Nanobody variants against UPF0225 protein ACH61_02400

Target sequence: MHTRAPPRSAGRSRSACHTERMHPADSCPCGSRRHYADCCRPAHLGEEPSPTAERLMRSRFSANVLGSAPYLLASWHPSTRPSRIDLDDDVRWRRLQIVDTVGGGEGDEEGLVEFRASYHSPAGAGLVHERSRFVRETGRWLYLDGEMLGDGS

Starting nanobody, numbered sequentially along the chain: QVQLQESGGGLVQAGGSLRLSCAASGGTRRLYVMGWFRQAPGKEREFVAASNRFMHETYYADSVRGRFTISRDNAKNTVYLEMNSLKPEDTAVYYCAAGRNSNFVDFTGSGGDFWGQGTQVTVSS

Computed backbone of the complex, before any changes:
Amino acid sequence: MHTRAPPRSAGRSRSACHTERMHPADSCPCGSRRHYADCCRPAHLGEEPSPTAERLMRSRFSANVLGSAPYLLASWHPSTRPSRIDLDDDVRWRRLQIVDTVGGGEGDEEGLVEFRASYHSPAGAGLVHERSRFVRETGRWLYLDGEMLGDGS
Amino acid sequence: QVQLQESGGGLVQAGGSLRLSCAASGGTRRLYVMGWFRQAPGKEREFVAASNRFMHETYYADSVRGRFTISRDNAKNTVYLEMNSLKPEDTAVYYCAAGRNSNFVDFTGSGGDFWGQGTQVTVSS
Repeated sequence: MHTRAPPRSAGRSRSACHTERMHPADSCPCGSRRHYADCCRPAHLGEEPSPTAERLMRSRFSANVLGSAPYLLASWHPSTRPSRIDLDDDVRWRRLQIVDTVGGGEGDEEGLVEFRASYHSPAGAGLVHERSRFVRETGRWLYLDGEMLGDGS
Repeated sequence: QVQLQESGGGLVQAGGSLRLSCAASGGTRRLYVMGWFRQAPGKEREFVAASNRFMHETYYADSVRGRFTISRDNAKNTVYLEMNSLKPEDTAVYYCAAGRNSNFVDFTGSGGDFWGQGTQVTVSS
């Protein structure tokens, strides 16, 4: 049994519950080498806020892999987020590499995370290299915005 | 310096279709978002649609959602706007804009860091 109203887990009419497409014992898409159940899933289900900016960034990458626009919006600061996101189903994310962090720890109120994320699309392989800003409000880390890095800064 | 060049505007009857293109050149590696705004005579410029490079996310004004489709060719640094089911109220000068970060509120409010010169779209009844 897996699909009764909120509870538990497995094959039904619920659109948009993307965490059900990932087995909890699978490796987390964020590349941490932890199981999804012990890495990004608690954040995706709203059970535990991400404790650091890096962990939030990893959870947002995993949400992109899983196609969860609702999580991407919920974890985005209202002052900068769009009202709605349409994700491109043709993009397949491959790997996340955290390059650097400044602040963003459990005791901080702001943080920067620099990362590289590789992907494939019908147009070929691609790479995103971004420096993202995060802020903590009422105990929750939120994505504020990001800037694309060109050639090493 | 980044330059944006629009093409594809013209005159079309209501219910018709047009495809706009915007090619970016000069320093384009740091462009995060590209998109379209429009300004009808006597009205303020308004946001139409945008595509960002990260996650390939797209955004639409409510007035065009379902009728317009934005797409992007990152290899050519070009964004396209497919406009279908055109109405007389879609008549405007359409401007391409581009920005360096993901702050959507800044983009839709203040516009992009870079702008094209605009292309006229006229929809006759």

The binder's CDR1 starts near target residues E147 to G150. CDR2 meets target W93, Y119 and the loop from P82 to D88, while CDR3 reaches T80, Y143 and G146. All structures and binding changes here are computational predictions, not observations. The baseline is the best design so far, initially the starting nanobody.

1. Do R to S at position 29 and R to K at position 100 strengthen, weaken or preserve binding? Result: They strengthen it greatly, by this estimate, and both enter the baseline. R29 rested against target G150, whereas S29 hydrogen-bonds to target D151. R100 only grazed the target, but K100 forms a salt bridge with its E147 and a backbone hydrogen bond with its M148. The pose shifts and binder R30 loses its own bridge to E147. The new polar contacts may explain the gain, though neither change is tested alone.

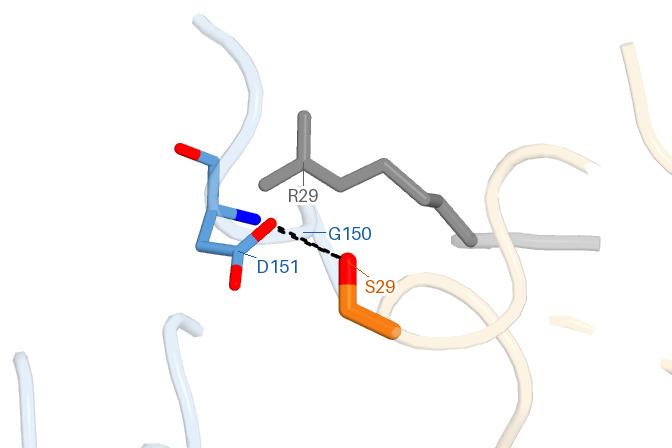
R to S at position 29 beside target G150 and D151, with the old side chain gray, the new one orange and target residues blue. These views use one predicted model apiece and draw its polar contacts as dashes; the text counts only contacts that most of the models share.

2. How does the variant with S to K at position 29 and N to D at position 101 compare in affinity? Result: It is predicted to fall far short of the baseline. S29 bonded to target D151, and N101 touched target D145 and bonded to the G146 backbone. The variant cannot be placed reliably, so its contacts are unknown. An aspartate beside acidic D145 might be repelled.

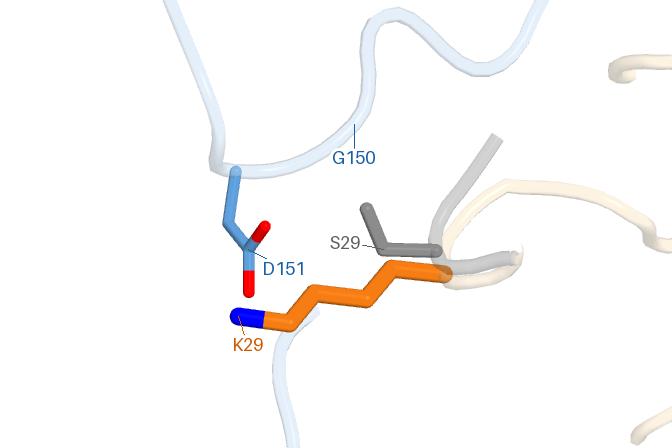
S to K at position 29, laid onto the earlier pose, near target G150 and D151.

3. Good or bad for binding: Y to N at position 32 with F to S at position 54? Result: Good, the model predicts, and both are kept. Y32 hydrogen-bonded to target E130; N32 bonds to the target's G146 backbone instead and still touches M148. F54 lay against target W93, Y119, V128 and M148, while S54 takes over the bond to E130. The pose shifts again. Together, the smaller polar side chains may let the loops settle more comfortably.

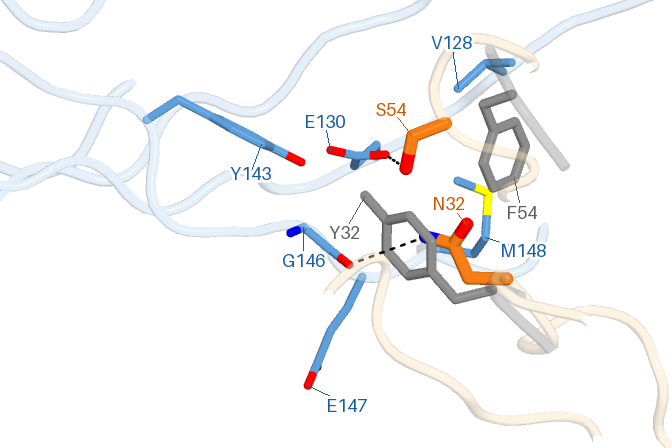
F to S at position 54 and Y to N at position 32, the old binder laid onto the new pose, near target E130, G146 and M148.

4. After S to T at position 102 and V to L at position 105, how well does this nanobody bind? Result: It is expected to bind much less well, so the baseline stays. T102 retains serine's hydrogen bonds to target Y143 and G146, and L105 adds target R81 to valine's contact with T80. Binder N32 loses its bond to G146. Extra bulk may disturb the fit, but the contacts hardly explain so large a drop.

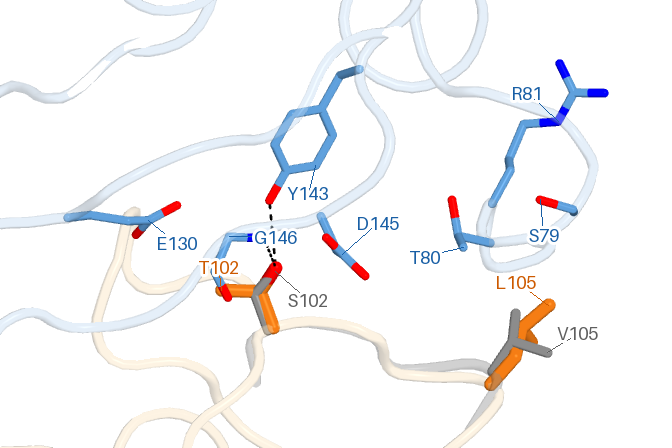
S to T at position 102 and V to L at position 105, with target T80, R81, Y143 and G146.

5. Following Y to W at position 59 and N to R at position 101, how does binding compare with the baseline? Result: It is computed to be worse. W59 still touches target P82 but loses tyrosine's contacts with S83 and R84. R101 replaces asparagine's hydrogen bond to target D145 with a salt bridge, yet also comes close to target R133. Repulsion between the arginines may offset that bridge.

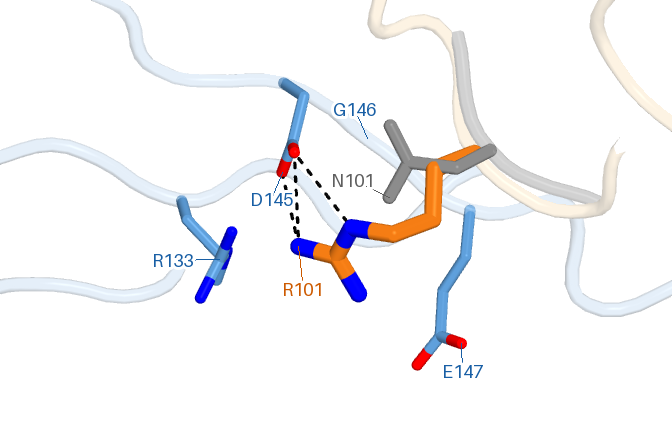
N to R at position 101, with target R133, D145 and E147.

6. Is binding strengthened, weakened or preserved by N to E at position 32 and F to V at position 104? Result: Greatly weakened, by this estimate. N32 bonded to the target's G146 backbone, and F104 lay against its P82. No dependable pose emerges for the variant. Glutamate would bring negative charge near target E130 and E147, and valine would offer proline less surface, so either could contribute.

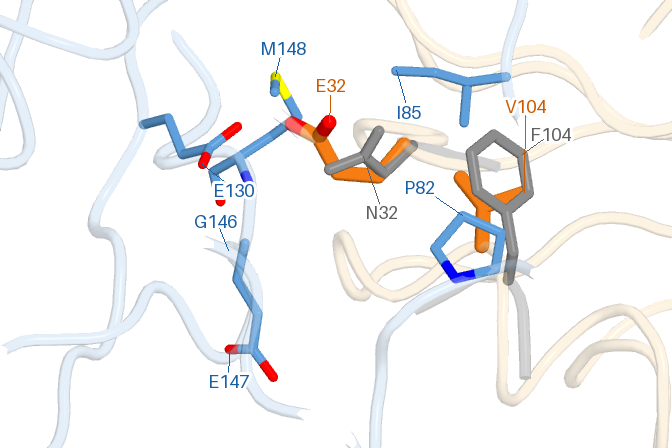
N to E at position 32 and F to V at position 104, laid onto the earlier pose, near target P82, E130 and G146.

7. Where does affinity stand with R to S at position 53 and F to W at position 104? Result: Far below the baseline, in the prediction. S53 touches target M148 as arginine did, and W104 reaches target W76 as well as P82. However, binder Y59 loses contact with P82, and S102 sits less closely against target G146. The larger ring may displace its neighbors.

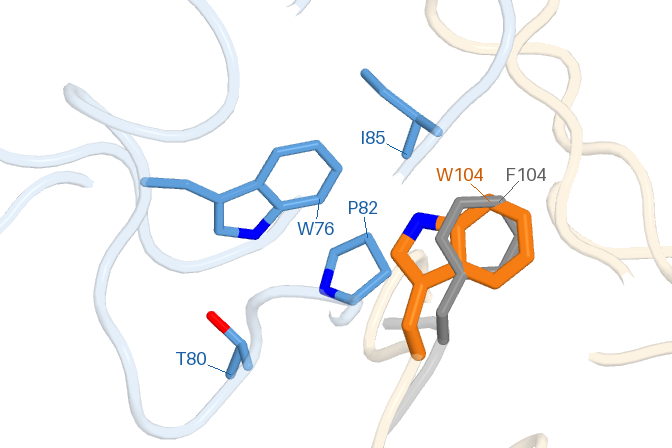
F to W at position 104, with target W76, T80 and P82.

8. Good or bad for binding: M to L at position 55? Result: Neither, as modelled, and methionine stays. M55 nestles among target F61, N64 and W93. L55 keeps the latter two, trades F61 for target M57 and adds a backbone hydrogen bond to N64. This largely hydrophobic patch seems to accept either similarly sized side chain.

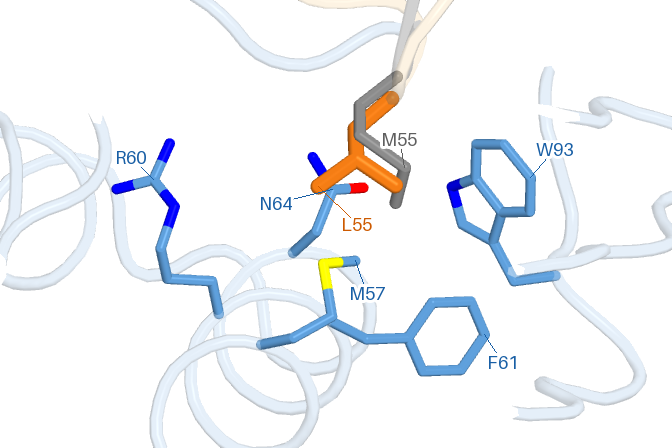
M to L at position 55, with target M57, F61, N64 and W93.

9. How well does the nanobody bind after S to A at position 54? Result: Less well, the model expects, so serine remains. Alanine lacks the hydroxyl that hydrogen-bonded to target E130 and only brushes the surrounding residues. This lone change suggests that the bond matters and that smallness is not enough.

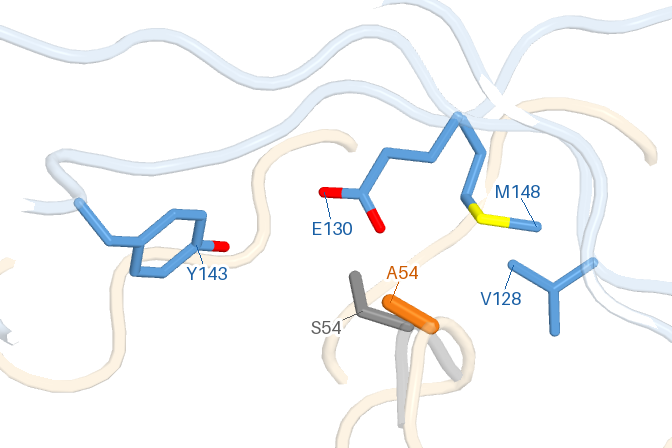
S to A at position 54, with target V128, E130 and M148.

10. Following R to H at position 53 and Y to L at position 59, how does binding compare? Result: It is predicted to be comparable, and the baseline holds. H53 preserves arginine's contact with target M148. L59 lies against target P82 and R84 as tyrosine did, without the hydrogen bond to S83. Unless the changes offset each other, neither that bond nor the charge at 53 appears essential.

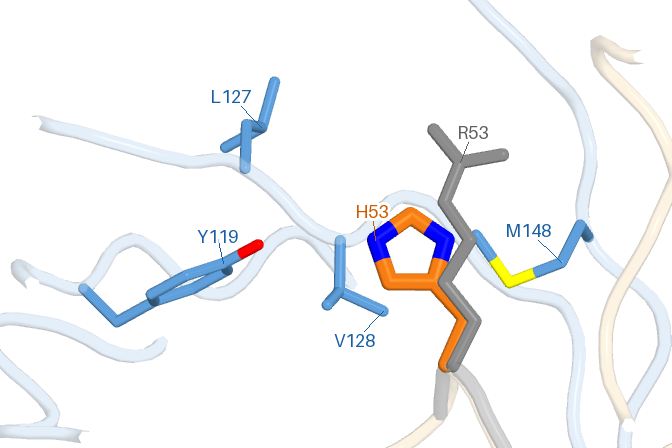
R to H at position 53, with target Y119, V128 and M148.

11. Do R to T at position 30 and L to N at position 31 strengthen, weaken or preserve binding? Result: They weaken it, by this estimate, and are dropped. R30 rested on target L149, whereas the shorter T30 only skims M148 and G150. Position 31 makes marginal contact with target M148 either way. Lost reach at 30 is a plausible cause, though position 31 cannot be excluded.

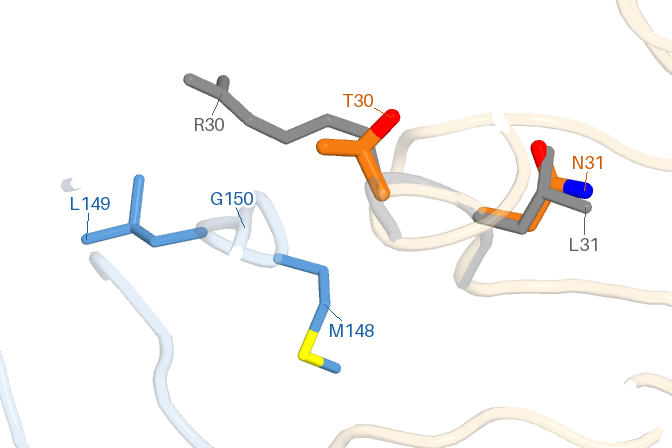
R to T at position 30 and L to N at position 31, with target M148, L149 and G150.

12. How does the variant with N to Y at position 103 and F to H at position 104 compare in affinity? Result: Its predicted affinity falls far short of the baseline. N103 and F104 lay against target T80 and P82, respectively. The variant's placement is too uncertain to show what replaces those contacts. Added bulk at 103 or a more polar ring at 104 might suit this loop poorly.

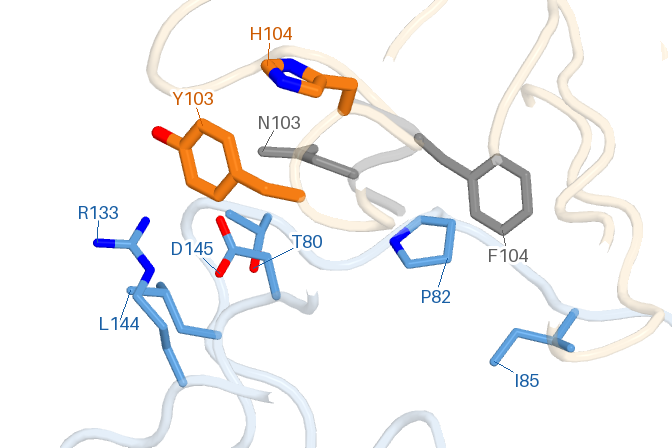
N to Y at position 103 and F to H at position 104, laid onto the earlier pose, near target T80 and P82.

13. Good or bad for binding: R to P at position 53 with F to Y at position 104? Result: Very bad, according to the model. P53 still touches target M148. Y104 keeps target P82 and adds W76 and a backbone hydrogen bond with T80, but binder N101 loses its bond to target D145. Proline may strain CDR2, or the added hydroxyl may nudge CDR3 out of place.

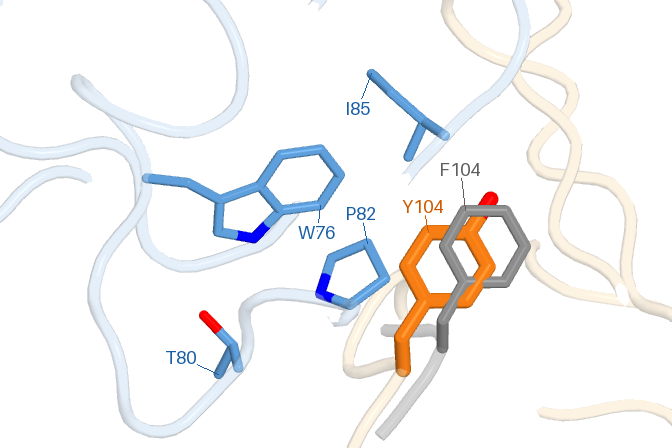
F to Y at position 104, with target W76, T80 and P82.

14. After T to K at position 58, how well does this nanobody bind? Result: Better than before, as computed, and K58 joins the baseline. Lysine gives up threonine's side-chain hydrogen bond to the target's D86 backbone but preserves the backbone pairing there. It extends along D86 to form a salt bridge with target D88, and binder Y60 now touches D86 too. A long, positive side chain appears well matched to this acidic loop.

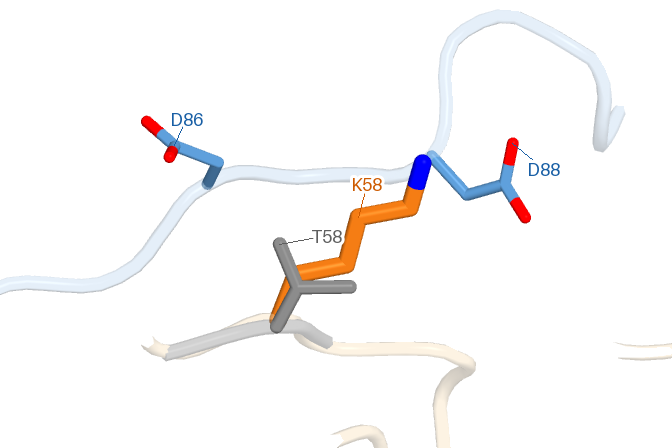
T to K at position 58, with target D86 and D88.

15. Following N to Y at position 32 and S to D at position 102, how does binding compare with the baseline? Result: It is predicted to be far worse. The restored Y32 spreads over target E130 and G146 to M148, bonding to the E147 and M148 backbone rather than G146. D102 still bonds to target Y143 but loses serine's backbone pairing with G146 and meets acidic D145, from which binder N101 separates. Charge repulsion there could outweigh tyrosine's broader contact.

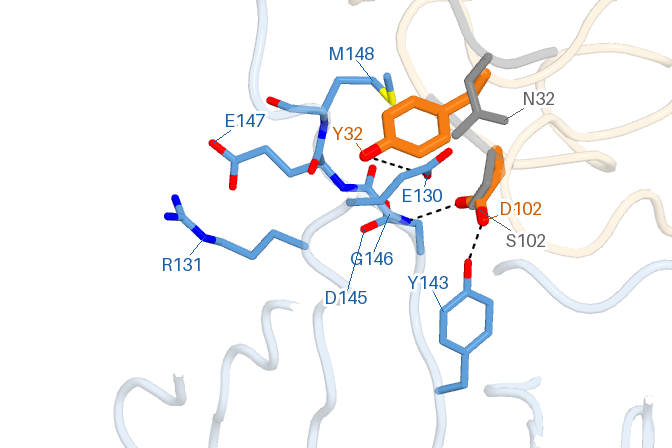
N to Y at position 32 and S to D at position 102, with target E130, Y143, D145 and G146.

16. Is binding strengthened, weakened or preserved by R to W at position 53 and V to R at position 105? Result: Greatly weakened, by this estimate. W53 keeps the contact with target M148. R105 touches target T80 as valine did and adds a hydrogen bond to the P78 backbone. Meanwhile, binder R30 leaves target L149 and binder N101 loses its bond to E147. Either bulky replacement may unsettle the neighboring loops.

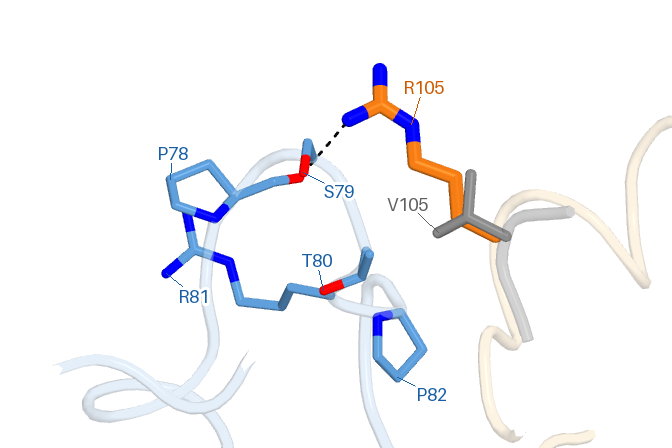
V to R at position 105, with target P78, T80 and R81.

17. Where does affinity stand with H to L at position 56 and N to S at position 103? Result: Below the baseline, in the prediction. L56 retains contact with target V91, W93 and Y119 but loses histidine's hydrogen bond to Y119 and its contact with D88. S103 hardly reaches target T80, where asparagine rested. Either loss could account for the decline.

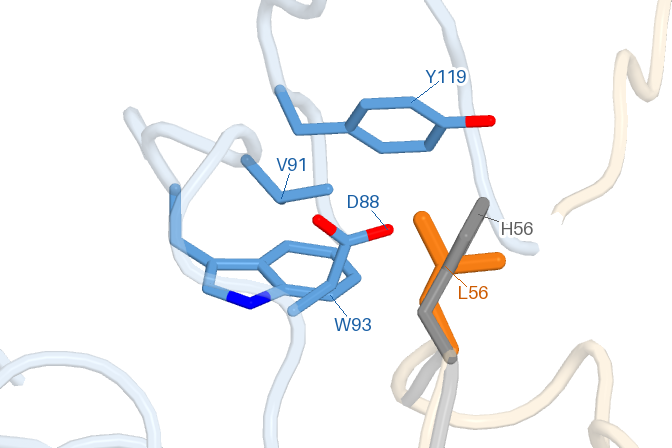
H to L at position 56, with target D88, V91, W93 and Y119.

The best design overall is variant 14, carrying S29, N32, S54, K58 and K100. It has a confidently modelled interface and is predicted to bind far better than the start.

Its sequence: QVQLQESGGGLVQAGGSLRLSCAASGGTSRLNVMGWFRQAPGKEREFVAASNRSMHEKYYADSVRGRFTISRDNAKNTVYLEMNSLKPEDTAVYYCAAGKNSNFVDFTGSGGDFWGQGTQVTVSS

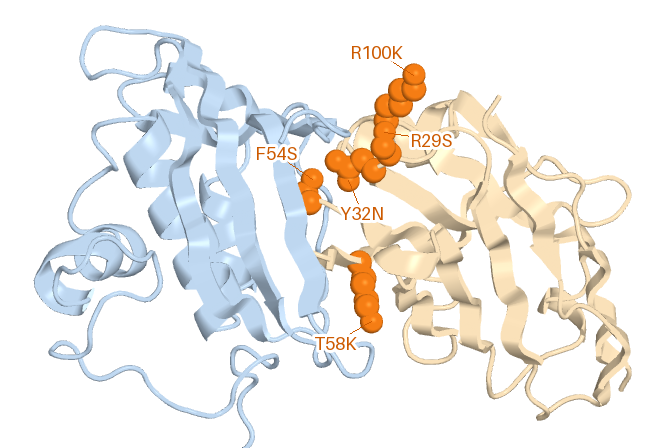
The whole final complex, target pale blue and binder pale orange, with side chains that differ from the start as orange spheres.

What does this target want from a binder? The predictions favor small polar side chains along its E130 and Y143 to E147 surface: binder S54 bonds to E130, N32 to G146, N101 to D145 and E147, and S102 to Y143 and G146. They also favor lysine at 58, reaching target D88 beside the backbone pairing with D86. The evidence is clearest at 54 and 58, each changed alone. S29 and K100 help as a pair, although their initial polar contacts do not persist.

Around target W93, the model favors methionine or leucine at binder position 55 and histidine at 56, which also bonds to target Y119. Binder N103, F104 and V105 cover target T80 and P82, and R30 reaches target L149. The predictions argue against acidic residues at 32, 101 or 102, added bulk at 101 to 105, and replacing F104. These cautions all come from paired changes, so the blame for any one position remains uncertain.